User: The target is Tse2 ADP-ribosyltransferase toxin domain-containing protein.

Target sequence: MINNEDLYIYDVTMFTENLYRMGNATWPAFTEERAKSDVLITKINGVDVVMANGNGFSAFNYLTPIMKRPGKTIWRIKKHAQIPQGLKLVKDMRPGHEGHFMIAPERQMPLKKYLGLLEELGMDRVRVVKLSAVEVKNG

Starting minibinder: QTLRERFNELSPADQAEARRVVRDLVRQFKAANGNPSPQQLAAFLYESMRSVVQYLRDQRAAEEAQ

Predicted structure:
């Protein structure tokens, strides 16, 4: 978990730049398994709830060295794509983490709702596209 | 409207649940951060309670809109 003092929360409705994330062949892998390692989840009245502390699924504004390795599937979230209502863009401000962003819940919500919003984004091929091998090589 | 006022508007059951959840979050915070300063602990307590109360109020508002 990244401390709140190390985060910058954007007040925007659209992604401010292209963001890249490794995923699977189908989408950028906004899965429950990945959420358990990336966001704070607590149980309230028997329901898993994600806490709005600025943490969220990671993306980068550049192609990282790991993304350029053979066999990786890379997805681009387009600059100016609409951020689903209920999510916010957060920048990691820690030294050495330049270009690291999170797509975080705007407020506390059920885990299933958070995952549903990320699915809305991650399955929308107007907003999110798979990179070709040439695009990864030349990025 | 203050956090105390928002908390007081919750049902007694939701107030109890909010206290339980925040207590658990604070325990996890202390375990992860060694001996946090009183100021760090107070800030975390406030933000945790604010977040949990907000969630519970949101859930009740959504139920009433159904």
């Amino acid at each position: 978990m990244i401390n709140n003092e190390d985060l910058y929360i954007y007040d925007v409705t659209m992604f401010t730049e292209n963001l890249y994330r490794m995923g699977n062949a189908t989408w950028p892998a906004f899965t429950e398994e990945r959420a358990k390692s990336d966001v704070l989840i607590t149980k309230i009245n028997g329901v898993d709830v994600v806490m709005a502390n600025g943490n969220g699924f990671s993306a980068f504004n550049y192609l990282t060295p790991i993304m350029k390795r053979p066999g990786k599937t890379i997805w681009r979230i387009k600059k100016h794509a609409q951020i689903p209502q209920g999510l916010k863009l957060v920048k990691d401000m820690r030294p050495g983490h330049e270009g690291h962003f999170m797509i975080a819940p705007e407020r506390q919500m059920p885990l299933k709702k958070y995952l549903g919003l990320l699915e809305e984004l991650g399955m929308d091929r107007v907003r999110v596209v798979k990179l070709s091998a040439v695009e990864v090589k030349n990025g | 409207q203050t956090l105390r006022e928002r908390f007081n508007e919750l049902s007694p059951a939701d107030q109890a649940e909010a206290r339980r959840v925040v207590r658990d979050l604070v325990r996890q915070f202390k375990a992860a951060n060694g001996n946090p300063s009183p100021q760090q602990l107070a800030a975390f307590l406030y933000e945790s309670m604010r977040s949990v109360v907000q969630y519970l109020r949101d859930q009740r508002a959504a139920e009433e809109a159904q």

Every structure and effect here comes from computer prediction, with nothing measured in a lab. What does the binder swap V52R do?

Model: V52R is predicted to diminish binding sharply. In the parent, meaning the best design so far, V52 sits on helix 3 and rests against the target's I44. With arginine there, the binder cannot be placed reliably on the target. A long, charged side chain probably suits this hydrophobic contact poorly, and the starting design remains the parent.

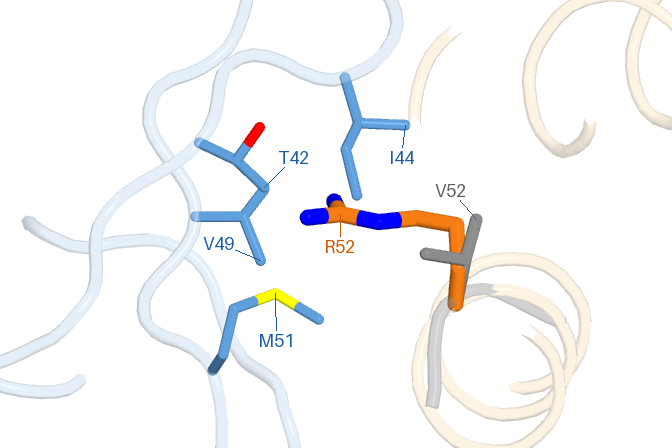
V52R is overlaid on the parent's pose near target T42, I44, V49 and M51, with the old side chain gray, the new one orange and target residues blue. Throughout, dashed lines are the polar contacts of just the one model drawn; a bond that most other predictions lack is treated as absent in the text.

User: What about E17L+Q54W?

Model: This mutant is predicted to diminish binding greatly, so it is set aside. On binder helix 2, E17 touches target N45 and hydrogen-bonds to its backbone, whereas leucine only grazes I44 and N45. On helix 3, Q54 lies against target R107, while tryptophan meets Q108 instead. Some contacts form elsewhere, but the binder's V52 and L56 lose target I44, and its R20 loses a hydrogen bond to target K43. Either swap could be responsible.

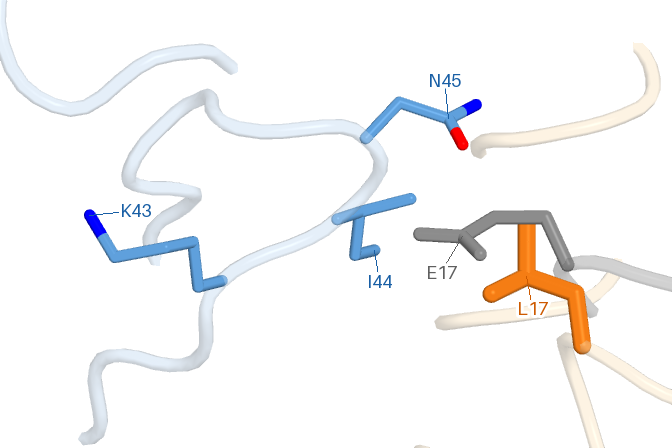
E17L is shown beside target K43, I44 and N45.

User: How does R20A fare?

Model: Predicted binding stays about the same. Alanine gives up the hydrogen bond from R20, on helix 2, to the backbone of target K43 and makes no lasting contact. Meanwhile, binder L25 and F44 settle against target M51 and L40, respectively. The arginine's bond appears dispensable, but removing it brings no advantage, and the parent keeps R20.

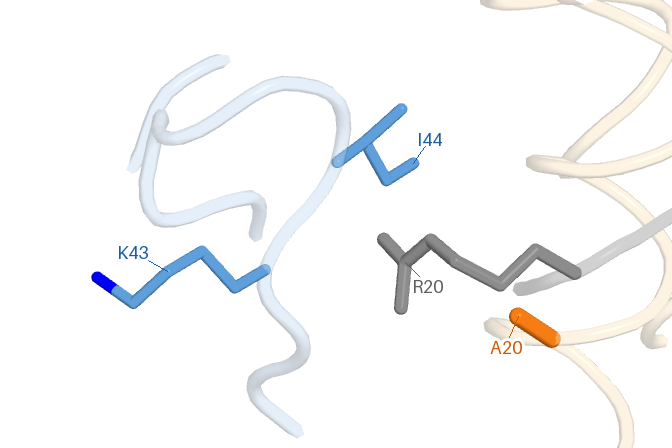
R20A appears with target K43 and I44.

User: And E17R+Q54N?

Model: The pair is predicted to diminish binding severely and is dropped. It replaces the binder residues that meet target N45 and R107, reversing the charge at 17 and shortening the amide side chain at 54. No dependable bound arrangement emerges, so there are no new contacts to show which swap matters.

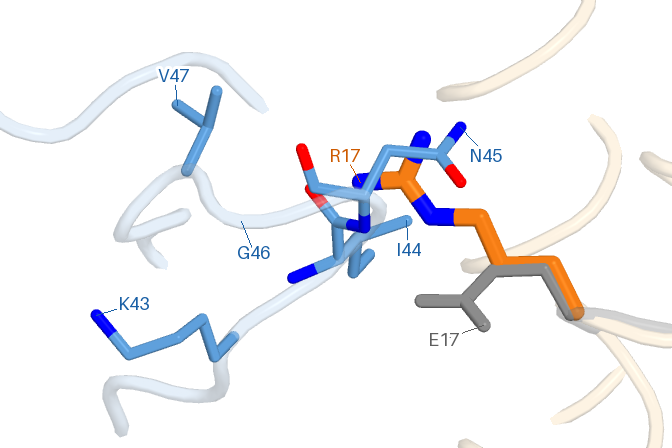
E17R is superimposed on the parent's pose by target K43, I44, N45, G46 and V47.

User: What happens with R20Y+V52F?

Model: Binding is predicted to diminish steeply, and the parent stands. Aromatic rings replace the binder side chains that meet target K43 and I44, and the binder's placement becomes uncertain. Crowding at position 52 would fit the V52R result, although the tyrosine at 20 may also contribute.

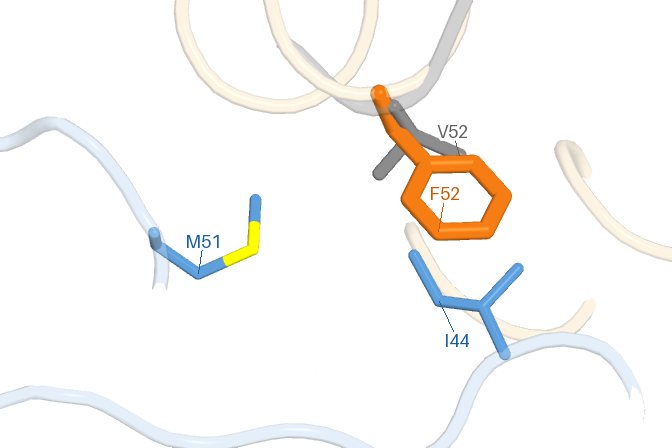
V52F is laid over the parent's pose next to target I44 and M51.

User: What does V21A+L56I do?

Model: It is predicted to boost binding, and this mutant becomes the parent. V21 on helix 2 presses on target I44, while the smaller alanine only brushes T42, K43 and I44. On helix 3, isoleucine keeps the leucine's contact with target I44. Elsewhere, binder E17 gains contact with target I44, binder D24 hydrogen-bonds to target T42, and binder L25 meets target M51, though binder S51 no longer nestles against target Q108. Less bulk at 21 may let helix 2 lie closer to the target's strand, but neither swap is tested alone.

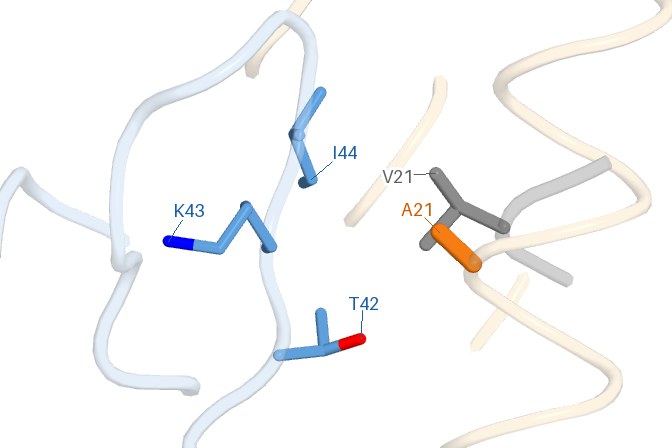
V21A is drawn with target T42, K43 and I44.

User: On that parent, how about E17T+D58E?

Model: Binding is predicted to hold level, so neither swap is kept. Threonine only skims target I44 and N45 and lacks the glutamate's backbone hydrogen bond. On helix 3, E58 preserves the salt bridge that D58 makes with target R107. Binder Q54 gains a hydrogen bond to target Q108, while binder Y55 loses target P110. The bond from E17 seems not to be essential, unless the other changes compensate.

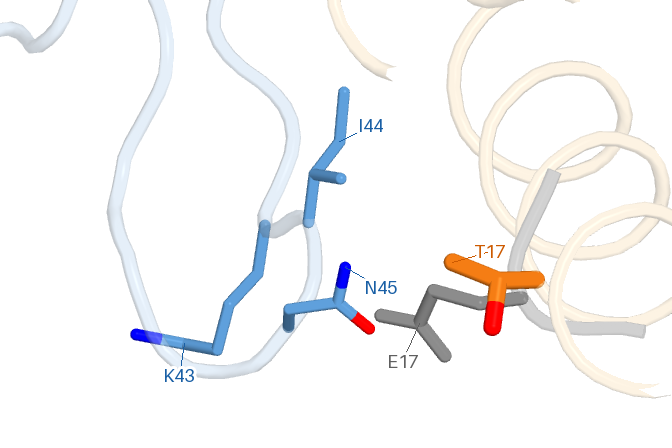
E17T is seen alongside target K43, I44 and N45.

User: What is the effect of S51Q?

Model: S51Q is predicted to boost binding. In the parent, this helix 3 serine engages target Q108 through a backbone hydrogen bond. Glutamine lies against target M51, A52 and Q108 and hydrogen-bonds to the backbone of A52. Its longer reach and terminal amide probably explain the gain, even though binder Y55 loses touch with target M109. The parent now carries V21A+S51Q+L56I.

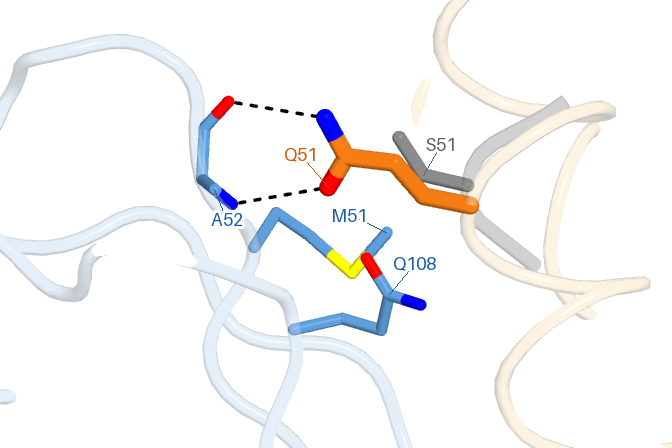
Binder swap S51Q is shown with target M51, A52 and Q108.

User: And Q51S+R60Q?

Model: This mutant is predicted to diminish binding and is not carried forward. Serine still engages target Q108 but gives up M51 and A52, including the hydrogen bond to the latter. Farther along helix 3, R60 has only a glancing contact with target N45, and glutamine there has no stable partner. Since S51Q helps on its own, undoing it is the likely cause.

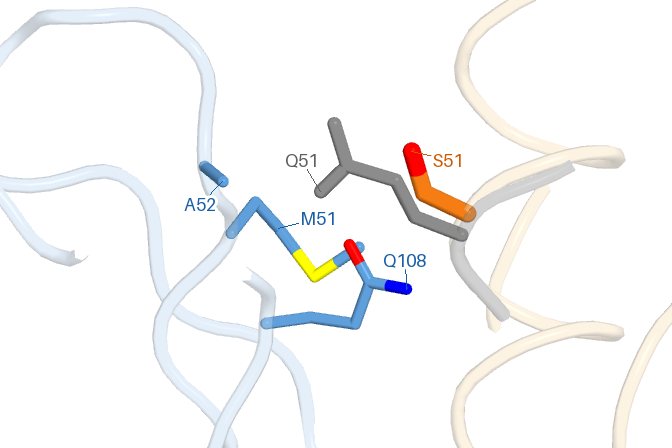
Binder swap Q51S appears beside target M51, A52 and Q108.

User: How does R20K+Y55F compare with the parent?

Model: It leaves predicted binding essentially unchanged. Lysine loses the arginine's hydrogen bond to target K43. On helix 3, phenylalanine keeps the tyrosine's contacts with target I44, V49 and P110 and adds Q108 and M109, while binder Q59 hydrogen-bonds to target N45. These additions bring no net benefit, so the parent stays.

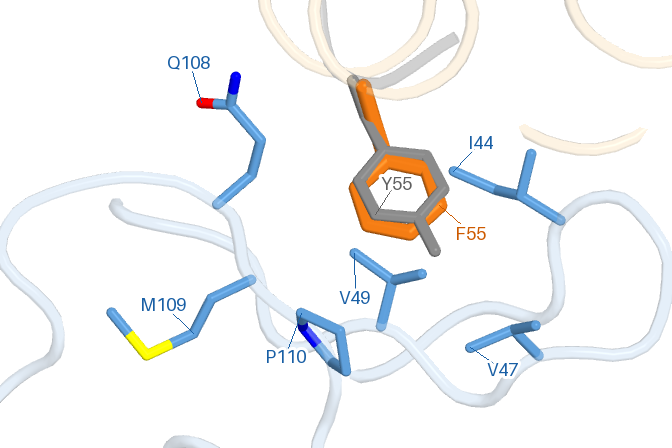
Y55F is pictured among target I44, V47, V49, Q108, M109 and P110.

User: What about E17F?

Model: E17F is predicted to diminish binding drastically. The parent's glutamate lies against target I44 and N45 and bonds to the N45 backbone, whereas the mutant finds no trustworthy position on the target. Because threonine is tolerated without that bond, at least alongside D58E, the ring's bulk and hydrophobicity are the likelier problem. E17 is retained.

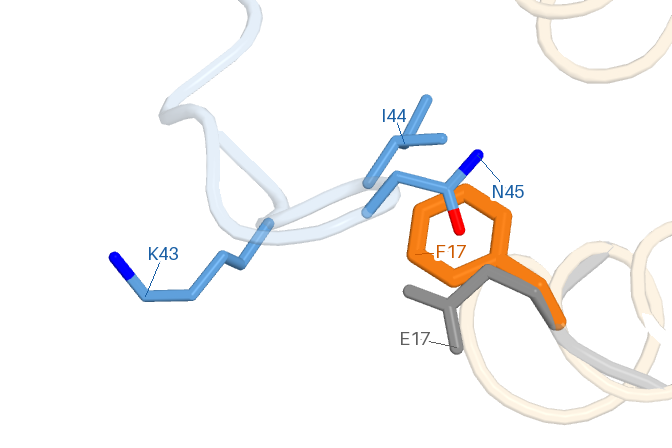
E17F is overlaid on the parent's pose near target K43, I44 and N45.

User: What does V52Y do?

Model: Binding is predicted to diminish greatly. The binder adopts a different pose, with its tyrosine against target I66, whereas the parent's valine meets I44. Together with the arginine and phenylalanine mutants, this suggests that the original site has little room for a large side chain at 52. The parent keeps valine.

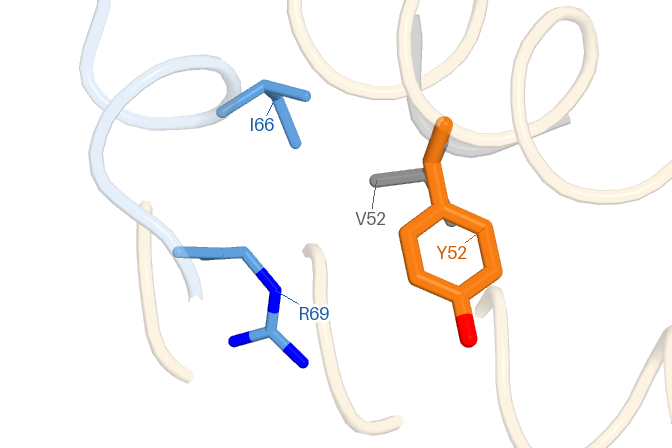
V52Y is shown by target I66 and R69, with the parent superimposed on the mutant's pose.

User: How about N33Q?

Model: No real change in binding is predicted. N33, on binder helix 2, hydrogen-bonds to target N3. Glutamine keeps that bond and adds one to the backbone of target M1. Either amide seems to serve at this end of the target chain, and the swap is not adopted.

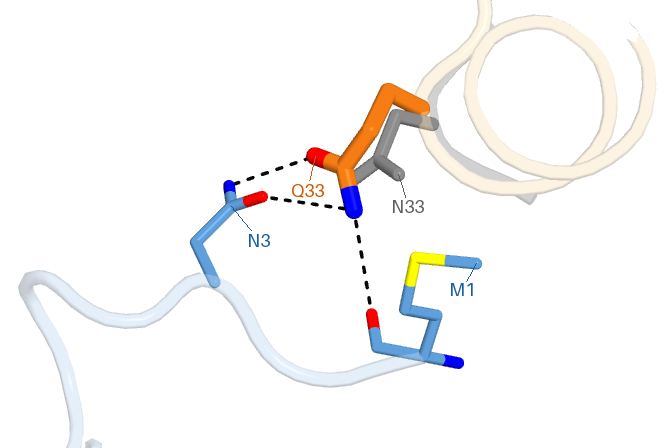
N33Q is drawn next to target M1 and N3.

User: And F29Y+S37L?

Model: The mutant is predicted to bind about as well as the parent, which stays in place. On helix 2, tyrosine keeps the phenylalanine's contact with target M1 and adds a hydrogen bond to N3. Binder position 37 lies in a loop and makes no persistent target contact as either serine or leucine. The added bond may do little more than replace one to water.

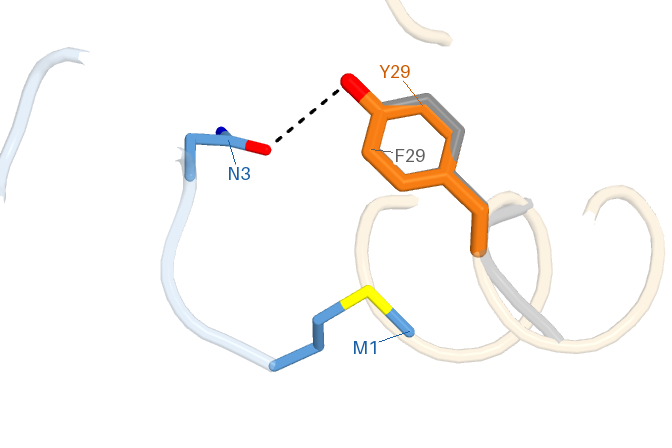
F29Y appears with target M1 and N3.

User: What happens with R20E+Y55H?

Model: Together they are predicted to diminish binding, so both are left behind. Glutamate loses the hydrogen bond to target K43, but so do alanine and lysine at no apparent cost. Histidine still touches target I44, V49 and P110, and binder A21 and Q59 gain hydrogen bonds to target T42 and N45, respectively. The contacts therefore do not explain the decline. A smaller, more polar ring at 55 or a negative charge at 20 could be responsible.

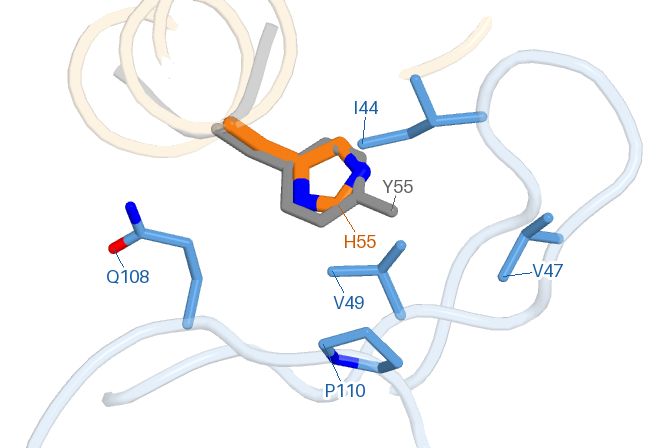
Y55H is seen among target I44, V47, V49, Q108 and P110.

User: What does Y55F do by itself?

Model: Predicted binding holds steady. Phenylalanine again covers target I44, V49 and P110 and extends to Q108 and M109, while binder D14 and Q59 gain hydrogen bonds to target N45. The tyrosine's hydroxyl appears unnecessary on this largely hydrophobic patch. With no gain, the parent keeps Y55.

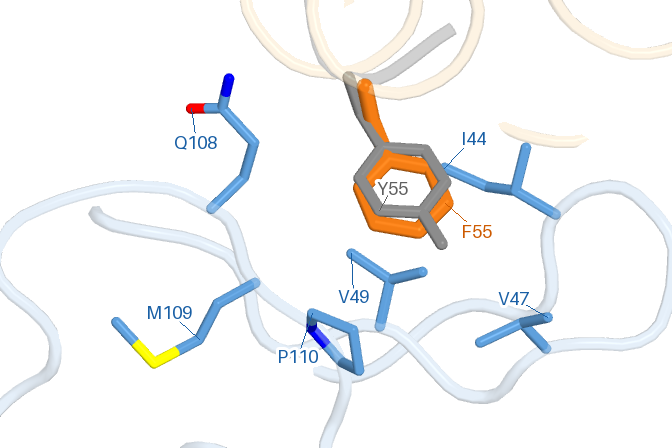
Y55F is shown with target I44, V47, V49, Q108, M109 and P110.

User: How does F29V fare?

Model: It is predicted to make little difference to binding and is not kept. Valine maintains the contact with target M1 and also reaches L40, while binder N33 now touches target M1 and hydrogen-bonds to its backbone. Position 29 does not seem to need an aromatic ring.

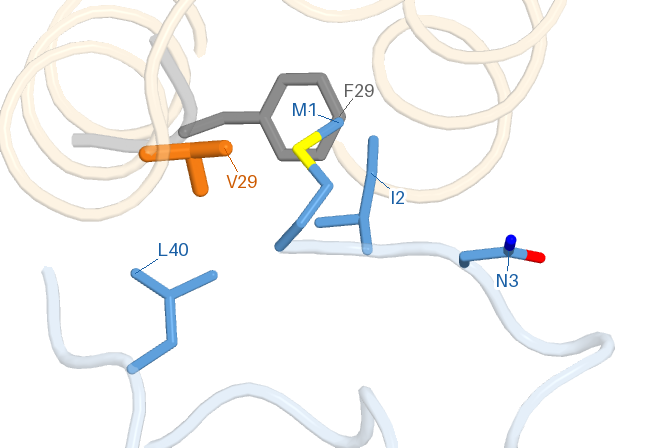
F29V is pictured beside target M1, I2, N3 and L40.

User: Which design is best overall?

Model: The V21A+S51Q+L56I mutant, whose swaps together are predicted to boost binding greatly over the start.

Its sequence: QTLRERFNELSPADQAEARRAVRDLVRQFKAANGNPSPQQLAAFLYESMRQVVQYIRDQRAAEEAQ

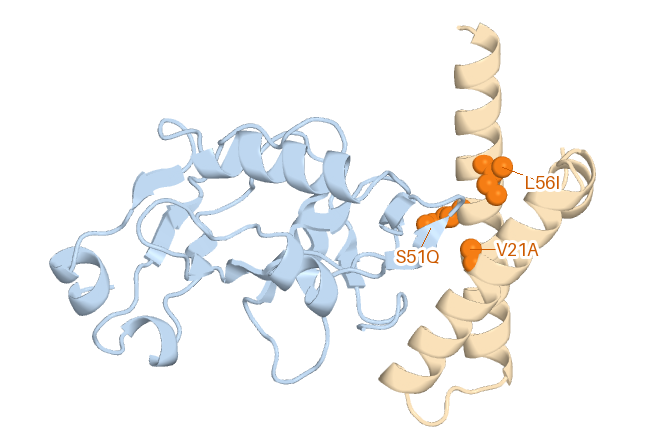
The whole final complex has the target in pale blue and the binder in pale orange, with the side chains of V21A+S51Q+L56I as orange spheres.

User: What does this target want from a binder?

Model: The predictions favor hydrophobic contact around target I44, supplied by binder helix 3: a compact valine at 52, an aliphatic residue at 56, and tyrosine or phenylalanine at 55, which also covers target V49 and P110. At binder position 51 they favor glutamine over serine, probably because it reaches the backbone of target A52.

On helix 2, they favor a small alanine at 21, tested only together with isoleucine at 56. Binder E17, R20, D24 and Q28 hydrogen-bond to target N45, K43, T42 and I41, respectively, though the first two bonds appear expendable. Binder L25 and F44 add hydrophobic contact around target L40. Near the target's N terminus, binder F29, N33 and Q40 meet target M1, N3 and E5, and positions 29 and 33 accept the alternatives tried without improving.

The predictions argue most strongly against large side chains at binder position 52 and phenylalanine at 17. Leucine or arginine at 17 and the R20E+Y55H combination also look unfavorable, although that evidence comes only from paired swaps.